# Side-chain changes in a minibinder against an acetyltransferase

The target is an L-methionine sulfoximine/L-methionine sulfone acetyltransferase from Cyanobacteriota. Its binding site spans helices and the neighbouring strands and loops, mixing hydrophobic side chains with charged and polar ones.

Target sequence: MDSRDLADASISVRPSKRQDYSAVASIYNQAIATGGMTFHEQELSAGYIQRWVEGFCDRESLLVLVYNDQILGWGVVKRYSDRTGYRFCCETSIYLDSAETGKGYGSILQKALLQKAVELNYHHVVLKIVASNQGSIRFHEQFGFETVGIQEEIGFTHGRWHDVAIMQLILPAH

Starting binder, 64 residues: MTDEEYEEELEEIMKEIRKKLEEAKEKDEDSEEVKKLKRALLLTNFKYVDVEMRILEKEAAKKQ

A model of the two together, with the target as the first chain:
């Protein structure tokens, strides 16, 4: 039992639970509202998140960053493709509450997400970032991700075309 | 060494790794040296995150 130091034990990353899904949706909806961060345009519900997670296999996971019982961010690791040759490739995404960026929380969540990918026996991580989001690109470069290509004008939201950067990372062996 | 001092040390280590990585990529981007440096950068960043987490937890405790 650990109730002695609420603040000292308060920052953690864990698999999501049903009770987290409204916060997960809320954080994602901030990215939708901002524009140029995701290509979803309609707000998501907790029910949408629940159905999404219910479709996961045992090598997919939605993780949440928890601080003082509040969800400050989330990340997901998903299989890249159903084709067997891709079984060691995953795709990841990471989102933080907009009020909580620039405080080191993203790095905590990213480390946990990449460790989960190693634990799930992945070798290659791929991700997609709207190219104008240079902060996210630099954040991922800090962890050794590299841009391998730019998909020009692949998305259209908020009245404009957007490019997407494809980035990759080769994970260390076990 | 304080966590803050260790954080600064890790920042300098990562800066040096990035410099060596750029130099190695100029020679041969597919080399084993490039792969080794990428792994070192990732693992050093993991240590850096651990230190940052300890610093954040100490700051949170002070606000209680």
């Amino acid at each position: 039992m650990d109730s002695r130091d609420l603040a000292d034990a308060s920052i953690s990353v864990r698999p999501s639970k049903r009770q987290d899904y409204s916060a997960v949706a809320s954080i994602y909806n901030q990215a939708i509202a901002t524009g140029g961060m995701t290509f979803h345009e309609q707000e998501l519900s907790a029910g949408y998140i629940q159905r999404w997670v219910e479709g996961f296999c045992d090598r997919e996971s939605l993780l949440v960053l928890v601080y003082n019982d509040q969800i400050l961010g989330w990340g997901v690791v998903k299989r890249y493709s159903d084709r067997t040759g891709y079984r060691f490739c995953c795709e990841t995404s990471i989102y933080l509450d907009s009020a909580e960026t620039g405080k080191g929380y993203g790095s905590i969540l990213q480390k946990a997400l990449l460790q989960k990918a190693v634990e799930l026996n992945y070798h290659h991580v791929v991700l997609k970032i709207v190219a104008s989001n240079q902060g996210s690109i630099r954040f991922h470069e800090q962890f050794g991700f590299e841009t391998v290509g730019i998909q020009e004008e692949i998305g259209f939201t908020h009245g404009r075309w957007h490019d997407v950067a494809i980035m990759q990372l080769i994970l260390p062996a076990h | 060494m304080t966590d803050e001092e260790y954080e600064e040390e890790l920042e300098e280590i990562m800066k040096e790794i990035r410099k060596k990585l750029e130099e190695a990529k100029e020679k041969d981007e597919d080399s084993e040296e490039v792969k080794k440096l990428k792994r070192a950068l990732l693992l050093t960043n993991f240590k850096y995150v651990d230190v940052e987490m300890r610093i954040l937890e100490k700051e949170a405790a002070k606000k209680q």

The binder meets the target mainly through its second helix, which runs from target P172 and E146, past F143, K111 and I108, to I11 and Y67. Nothing here is measured in a lab: structures and outcomes alike are computed predictions.

Each design is built on and compared with the template, the best design so far, which is initially the starting binder.

## 1. F46W

Binder F46 packs against target K111, L114, Q115 and F143. What happens with a larger aromatic side chain, tryptophan?

Prediction: The design binds far more weakly, and the template stays. No reliable binding pose emerges. The double ring may fit poorly in the space phenylalanine occupies.

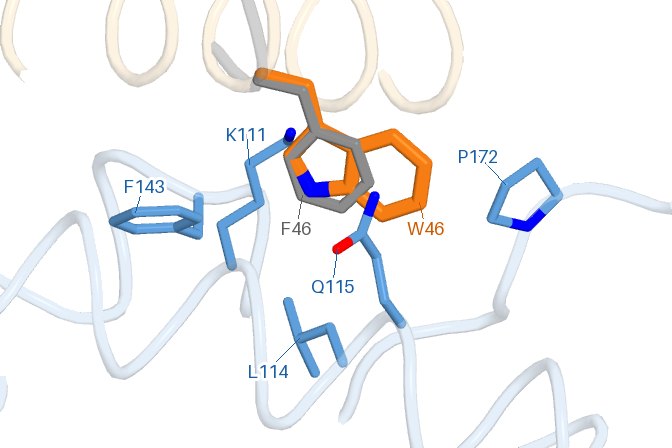
F46W beside target K111, L114, Q115 and F143, with the old side chain gray, the new one orange and target residues blue. In every panel, a dashed line is a polar contact in that particular model; only those that persist from model to model count as bonds in the text.

## 2. A61D

Binder A61, near the end of the second helix, has no steady contact with the target. What does aspartate do here?

Prediction: Affinity falls, so the change is dropped. The pose becomes uncertain, which lost contacts do not explain. Aspartate might destabilize the helix or repel nearby target D8.

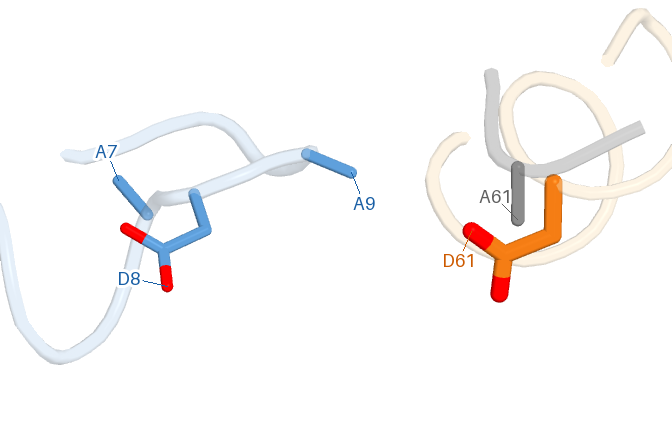
A61D with target A7, D8 and A9.

## 3. F46I

Can branched, aliphatic isoleucine stand in for binder F46 against target K111, L114, Q115 and F143?

Prediction: Binding is severely impaired, and F46 stays. The binder has no dependable placement. Hydrophobicity alone seems insufficient, perhaps because isoleucine lacks the ring's reach and flat face.

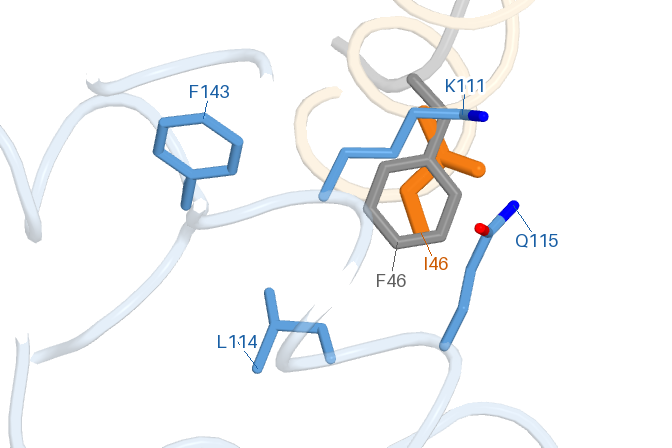
F46I with target K111, L114, Q115 and F143.

## 4. D50G

Binder D50 forms a salt bridge with target K111. How does glycine, with no side chain, compare?

Prediction: Affinity drops sharply, and the template is unchanged. No convincing complex forms. Glycine both removes the charge pair and tends to loosen a helix, and either could be responsible.

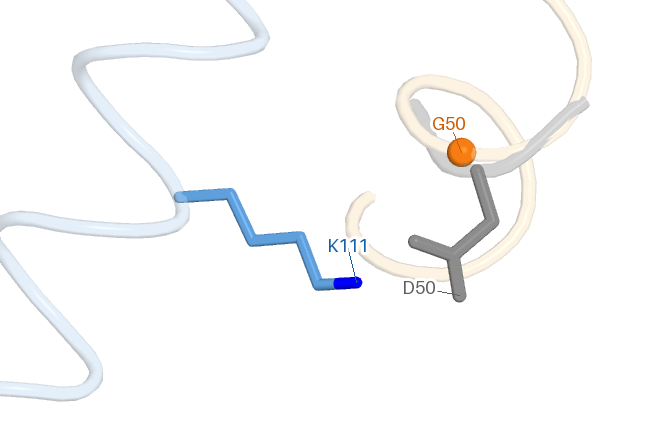
D50G, overlaid on the template's pose, with target K111.

## 5. F46H

Histidine offers a smaller, more polar ring than binder F46. How does it fare among target K111, L114, Q115 and F143?

Prediction: This design binds much more weakly and is set aside. Its pose is unresolved. Taken with tryptophan and isoleucine, this suggests that the spot needs both phenylalanine's shape and its nonpolar surface.

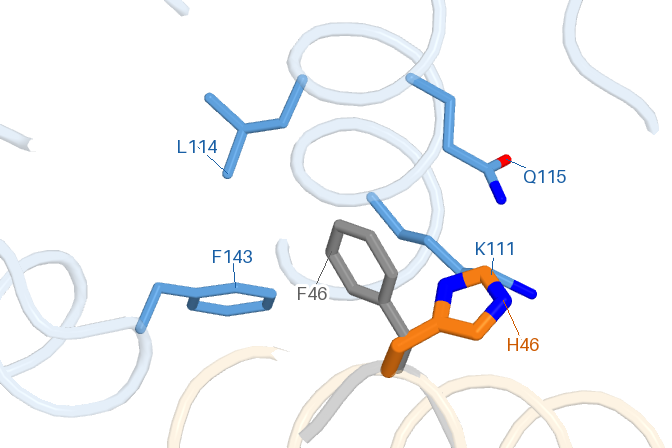
F46H, overlaid on the template's pose, with target K111, L114, Q115 and F143.

## 6. L42H

Binder L42 rests on target F143, L169 and P172. What follows from putting histidine there?

Prediction: There is a large loss of affinity, so L42 remains. The model cannot place the binder with confidence. A polar ring probably suits these three nonpolar neighbours poorly.

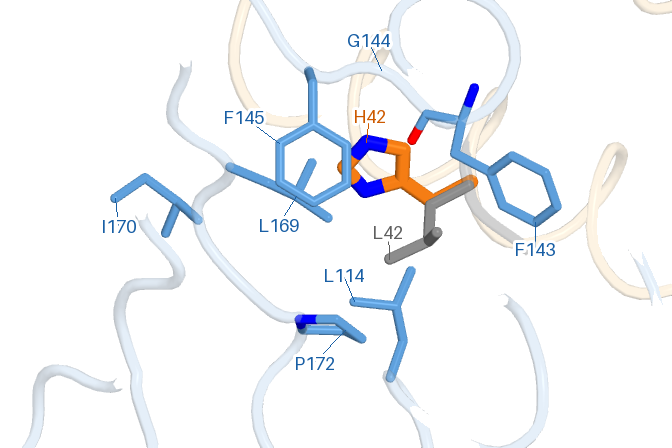
L42H, overlaid on the template's pose, with target F143, L169 and P172.

## 7. A60I

Binder A60 touches target Y67 at one end of the site. Does the bulkier isoleucine make a difference?

Prediction: Affinity is about the same, and the template keeps A60. I60 reaches target I11 as well as Y67, and binder L43 now meets target P172. Extra contacts evidently need not bring a net gain.

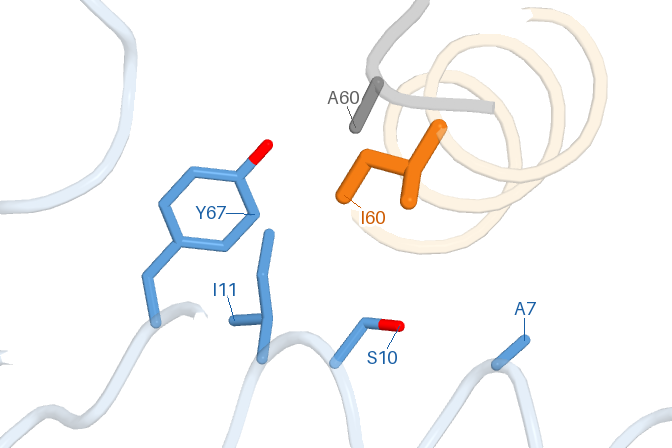
A60I with target I11 and Y67.

## 8. R39D and V49I

Binder R39 lies against target P172, while binder V49 sits among target S107, I108, K111 and F143. What comes of reversing the first residue's charge and enlarging the second?

Prediction: The design binds far more tightly and becomes the template, carrying both changes forward. Each new residue keeps its predecessor's partners. Binder R18 and N45 lose their hydrogen bonds to the target Q142 backbone, and binder L42 leaves target L169.

Isoleucine's extra carbon may fill its niche better, and aspartate may ease repulsion with the binder's nearby lysines. Neither change is tested alone, so the credit cannot be assigned.

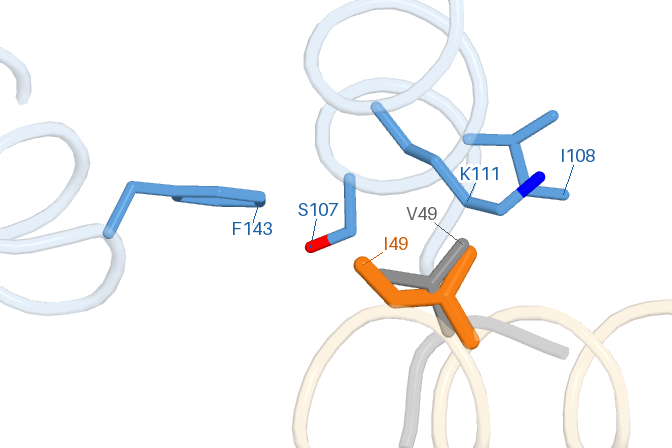
V49I with target S107, I108, K111 and F143.

## 9. M53K

Binder M53 packs on target I11 and I108. How does lysine, similarly long but positively charged, behave there?

Prediction: Affinity rises, and K53 joins the template. It keeps that packing and adds a hydrogen bond to the backbone of target I11. Its carbon chain probably does methionine's job while its amino tip supplies a donor.

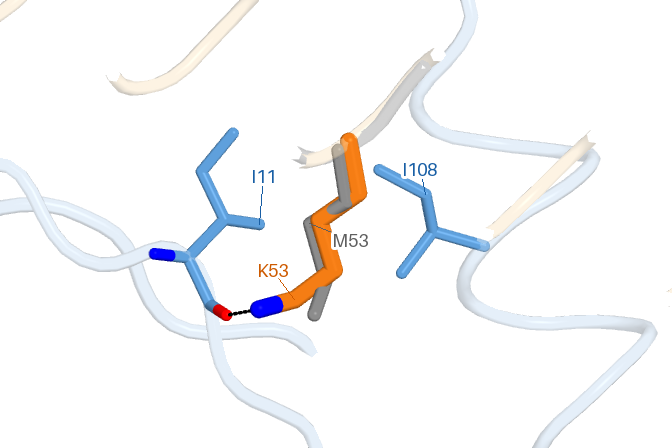
M53K with target I11 and I108.

## 10. A60S

What if binder A60, which touches target Y67, gains a hydroxyl group by becoming serine?

Prediction: Binding is essentially unchanged, and the change is not kept. S60 hydrogen-bonds to target Y67 in place of packing on it. That bond may only repay the cost of displacing water.

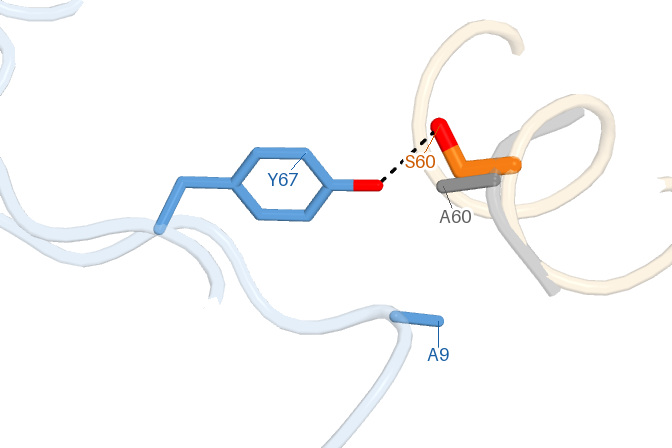
A60S with target A9 and Y67.

## 11. K53A

Binder K53 packs on target I11 and I108 and hydrogen-bonds to the I11 backbone. What is the effect of shortening it to alanine?

Prediction: The change impairs binding, so K53 stays. A53 still touches target I108, and binder L56 picks up target Y105, but position 53 no longer reaches target I11. Losing that packing and hydrogen bond is the likely cause.

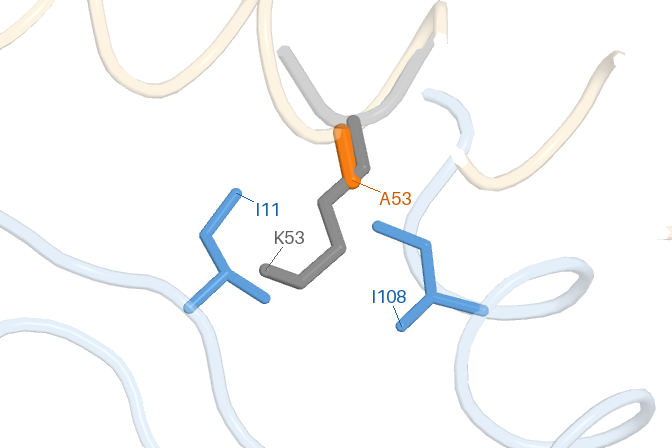
K53A with target I11 and I108.

## 12. D39K and L42P

Binder D39 touches target P172, and binder L42 lies on target F143 and P172. How do lysine and proline, respectively, perform?

Prediction: Affinity falls steeply, and neither change is adopted. No trustworthy pose is found. Proline is a natural suspect because it disrupts helical hydrogen bonding, but the charge reversal may also contribute.

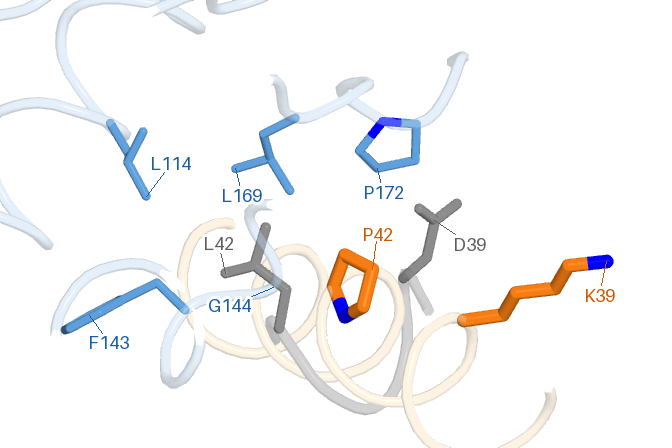
L42P and D39K with target F143, L169 and P172.

## 13. L56Y

In this template, binder L56 packs on target I11. What does tyrosine do in its place?

Prediction: The design binds much more weakly, leaving the template as it is. The binder's position becomes uncertain. A long, rigid ring may be hard to accommodate beside target I11 and Y105.

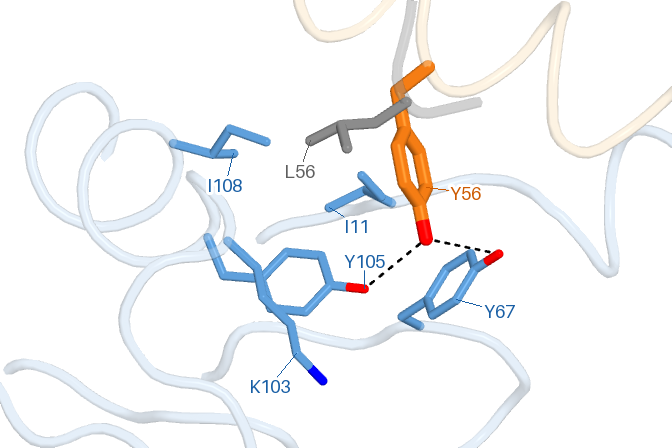
L56Y with target I11, Y105 and I108.

## 14. A60L

Binder A60 still contacts target Y67. How does leucine, an isomer of isoleucine, compare?

Prediction: Binding improves, and L60 enters the template. It packs on target I11 and Y67, while binder L56 gains target Y105 and binder Q64 hydrogen-bonds to target Y67.

Isoleucine reaches the same two partners without a gain, so bulk alone is not the explanation. Leucine branches farther from the backbone, which may suit both the helix and this surface better.

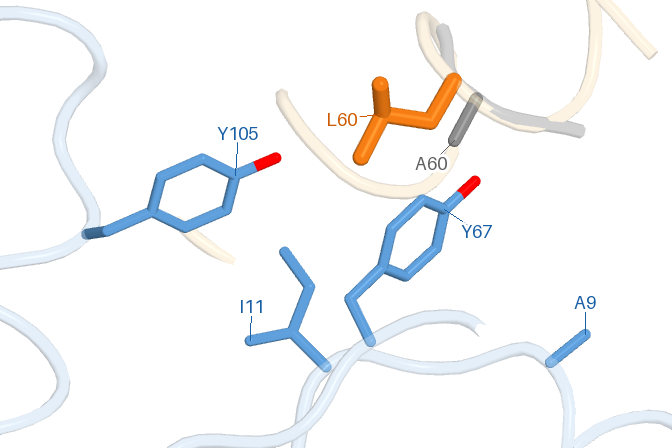
A60L with target I11, Y67 and Y105.

## 15. N45L

Binder N45 now only grazes target Q142 and F143. Does a hydrophobic leucine alter things?

Prediction: Affinity holds roughly steady, and N45 is retained. L45 packs on target F143, but this position may be too peripheral for the contact to matter much.

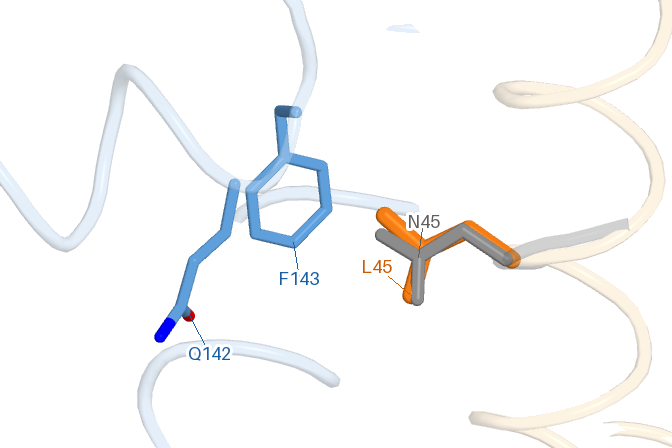
N45L with target Q142 and F143.

## 16. L42A

Binder L42 covers target F143 and P172. What happens with alanine, nonpolar and helix-friendly but small?

Prediction: Binding is greatly impaired, so the template keeps L42. A42 makes no lasting target contact, and binder L43 loses target P172. Together with the histidine design, this suggests a need for both bulk and hydrophobicity.

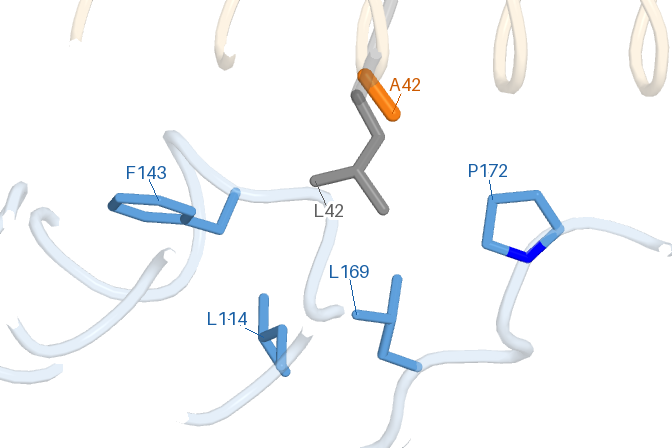
L42A with target F143, L169 and P172.

## 17. F46G and L56F

Binder F46 packs on target K111, L114 and Q115, and binder L56 on target I11 and Y105. What results from removing the first ring and adding one at the second position?

Prediction: Affinity is far lower, and both changes are discarded. The complex has no well-defined arrangement. Earlier designs point to sensitivity at both positions, so either change, or both, could be responsible.

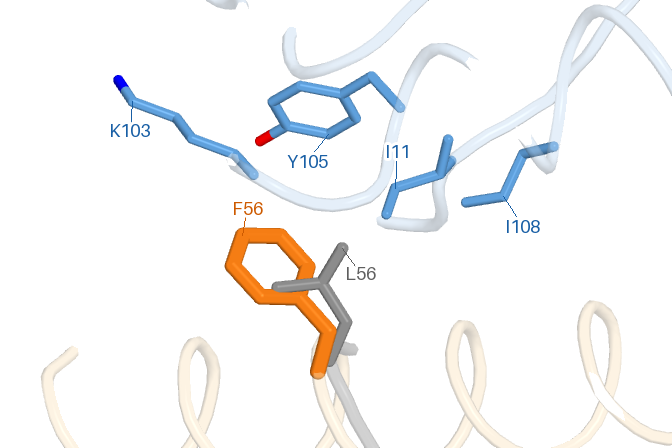
L56F, overlaid on the template's pose, with target I11, Y105 and I108.

## 18. K53H

Binder K53 packs on target I11 and I108 and donates a hydrogen bond to the I11 backbone. How does histidine compare?

Prediction: The design binds about as tightly, and K53 stays. H53 reproduces both the packing and the hydrogen bond. Since histidine is often neutral, reach and hydrogen bonding probably matter more here than a full positive charge.

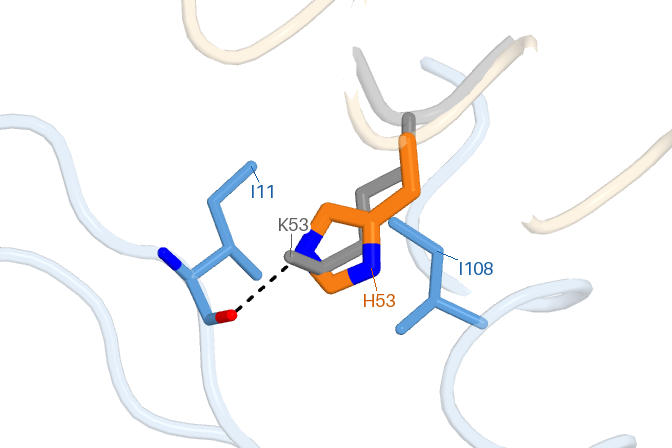
K53H with target I11 and I108.

## 19. F46W and L60N

Binder F46 lies against target K111, L114 and Q115, and binder L60 against target I11 and Y67. What do tryptophan and polar asparagine, respectively, do together?

Prediction: The design binds far more weakly, and the template stands. W46 keeps the same partners, but N60 touches only target Y67, and binder L42 loses target F143. Tryptophan might push the helix out of place, and asparagine gives up nonpolar packing; their shares cannot be separated.

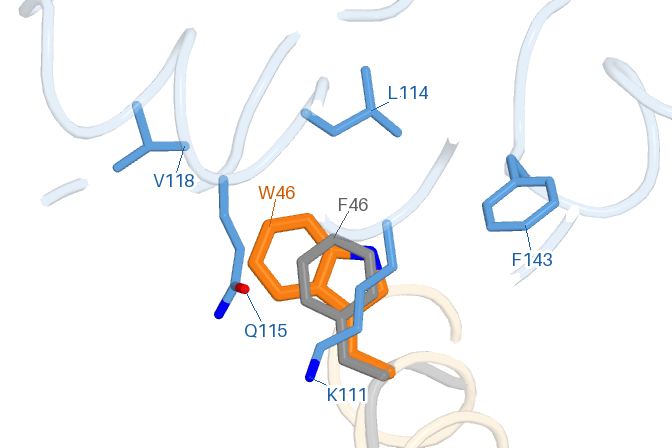
F46W with target K111, L114, Q115 and F143.

## The best design

Design 14 is the best overall, carrying R39D, V49I, M53K and A60L. It is predicted to bind far more tightly than the starting binder, with a confidently modelled interface.

Final sequence: MTDEEYEEELEEIMKEIRKKLEEAKEKDEDSEEVKKLKDALLLTNFKYIDVEKRILEKELAKKQ

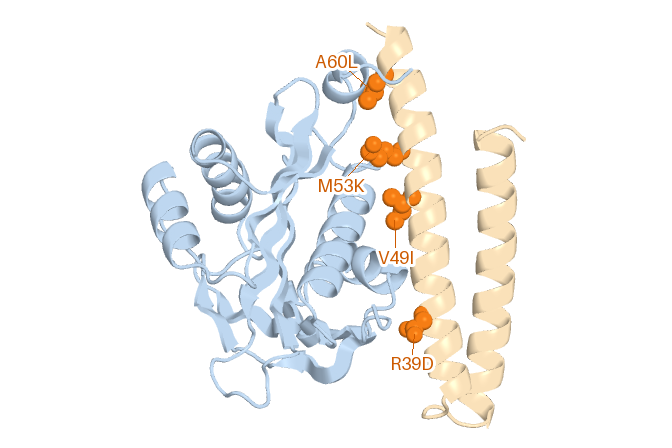
The whole final complex, with the target pale blue, the binder pale orange and side chains that differ from the start as orange spheres.

## What this target wants from a binder

The predictions favor an intact helix with closely fitted hydrophobic side chains: binder L42 on target F143 and P172, F46 on target K111, L114 and Q115, and L56 on target I11 and Y105. Binder I49, against target I108 and F143, and D39, beside target P172, are favored as a pair.

Toward the helix's end, they favor leucine at binder position 60, against target I11 and Y67, and a lysine or histidine at 53 that can both pack and hydrogen-bond to the target I11 backbone. Aspartate is preferred over glycine at 50, opposite target K111. Salt bridges from binder K25 and K38 to target E146 appear in both the starting and final models but are untested. Position 45 accepts asparagine or leucine.

The predictions argue against replacing binder F46, putting a small or polar residue at 42, shortening 53 to alanine, or placing tyrosine at 56 or aspartate at 61. Glycine and proline within the contact helix appear only in designs with much weaker predicted binding.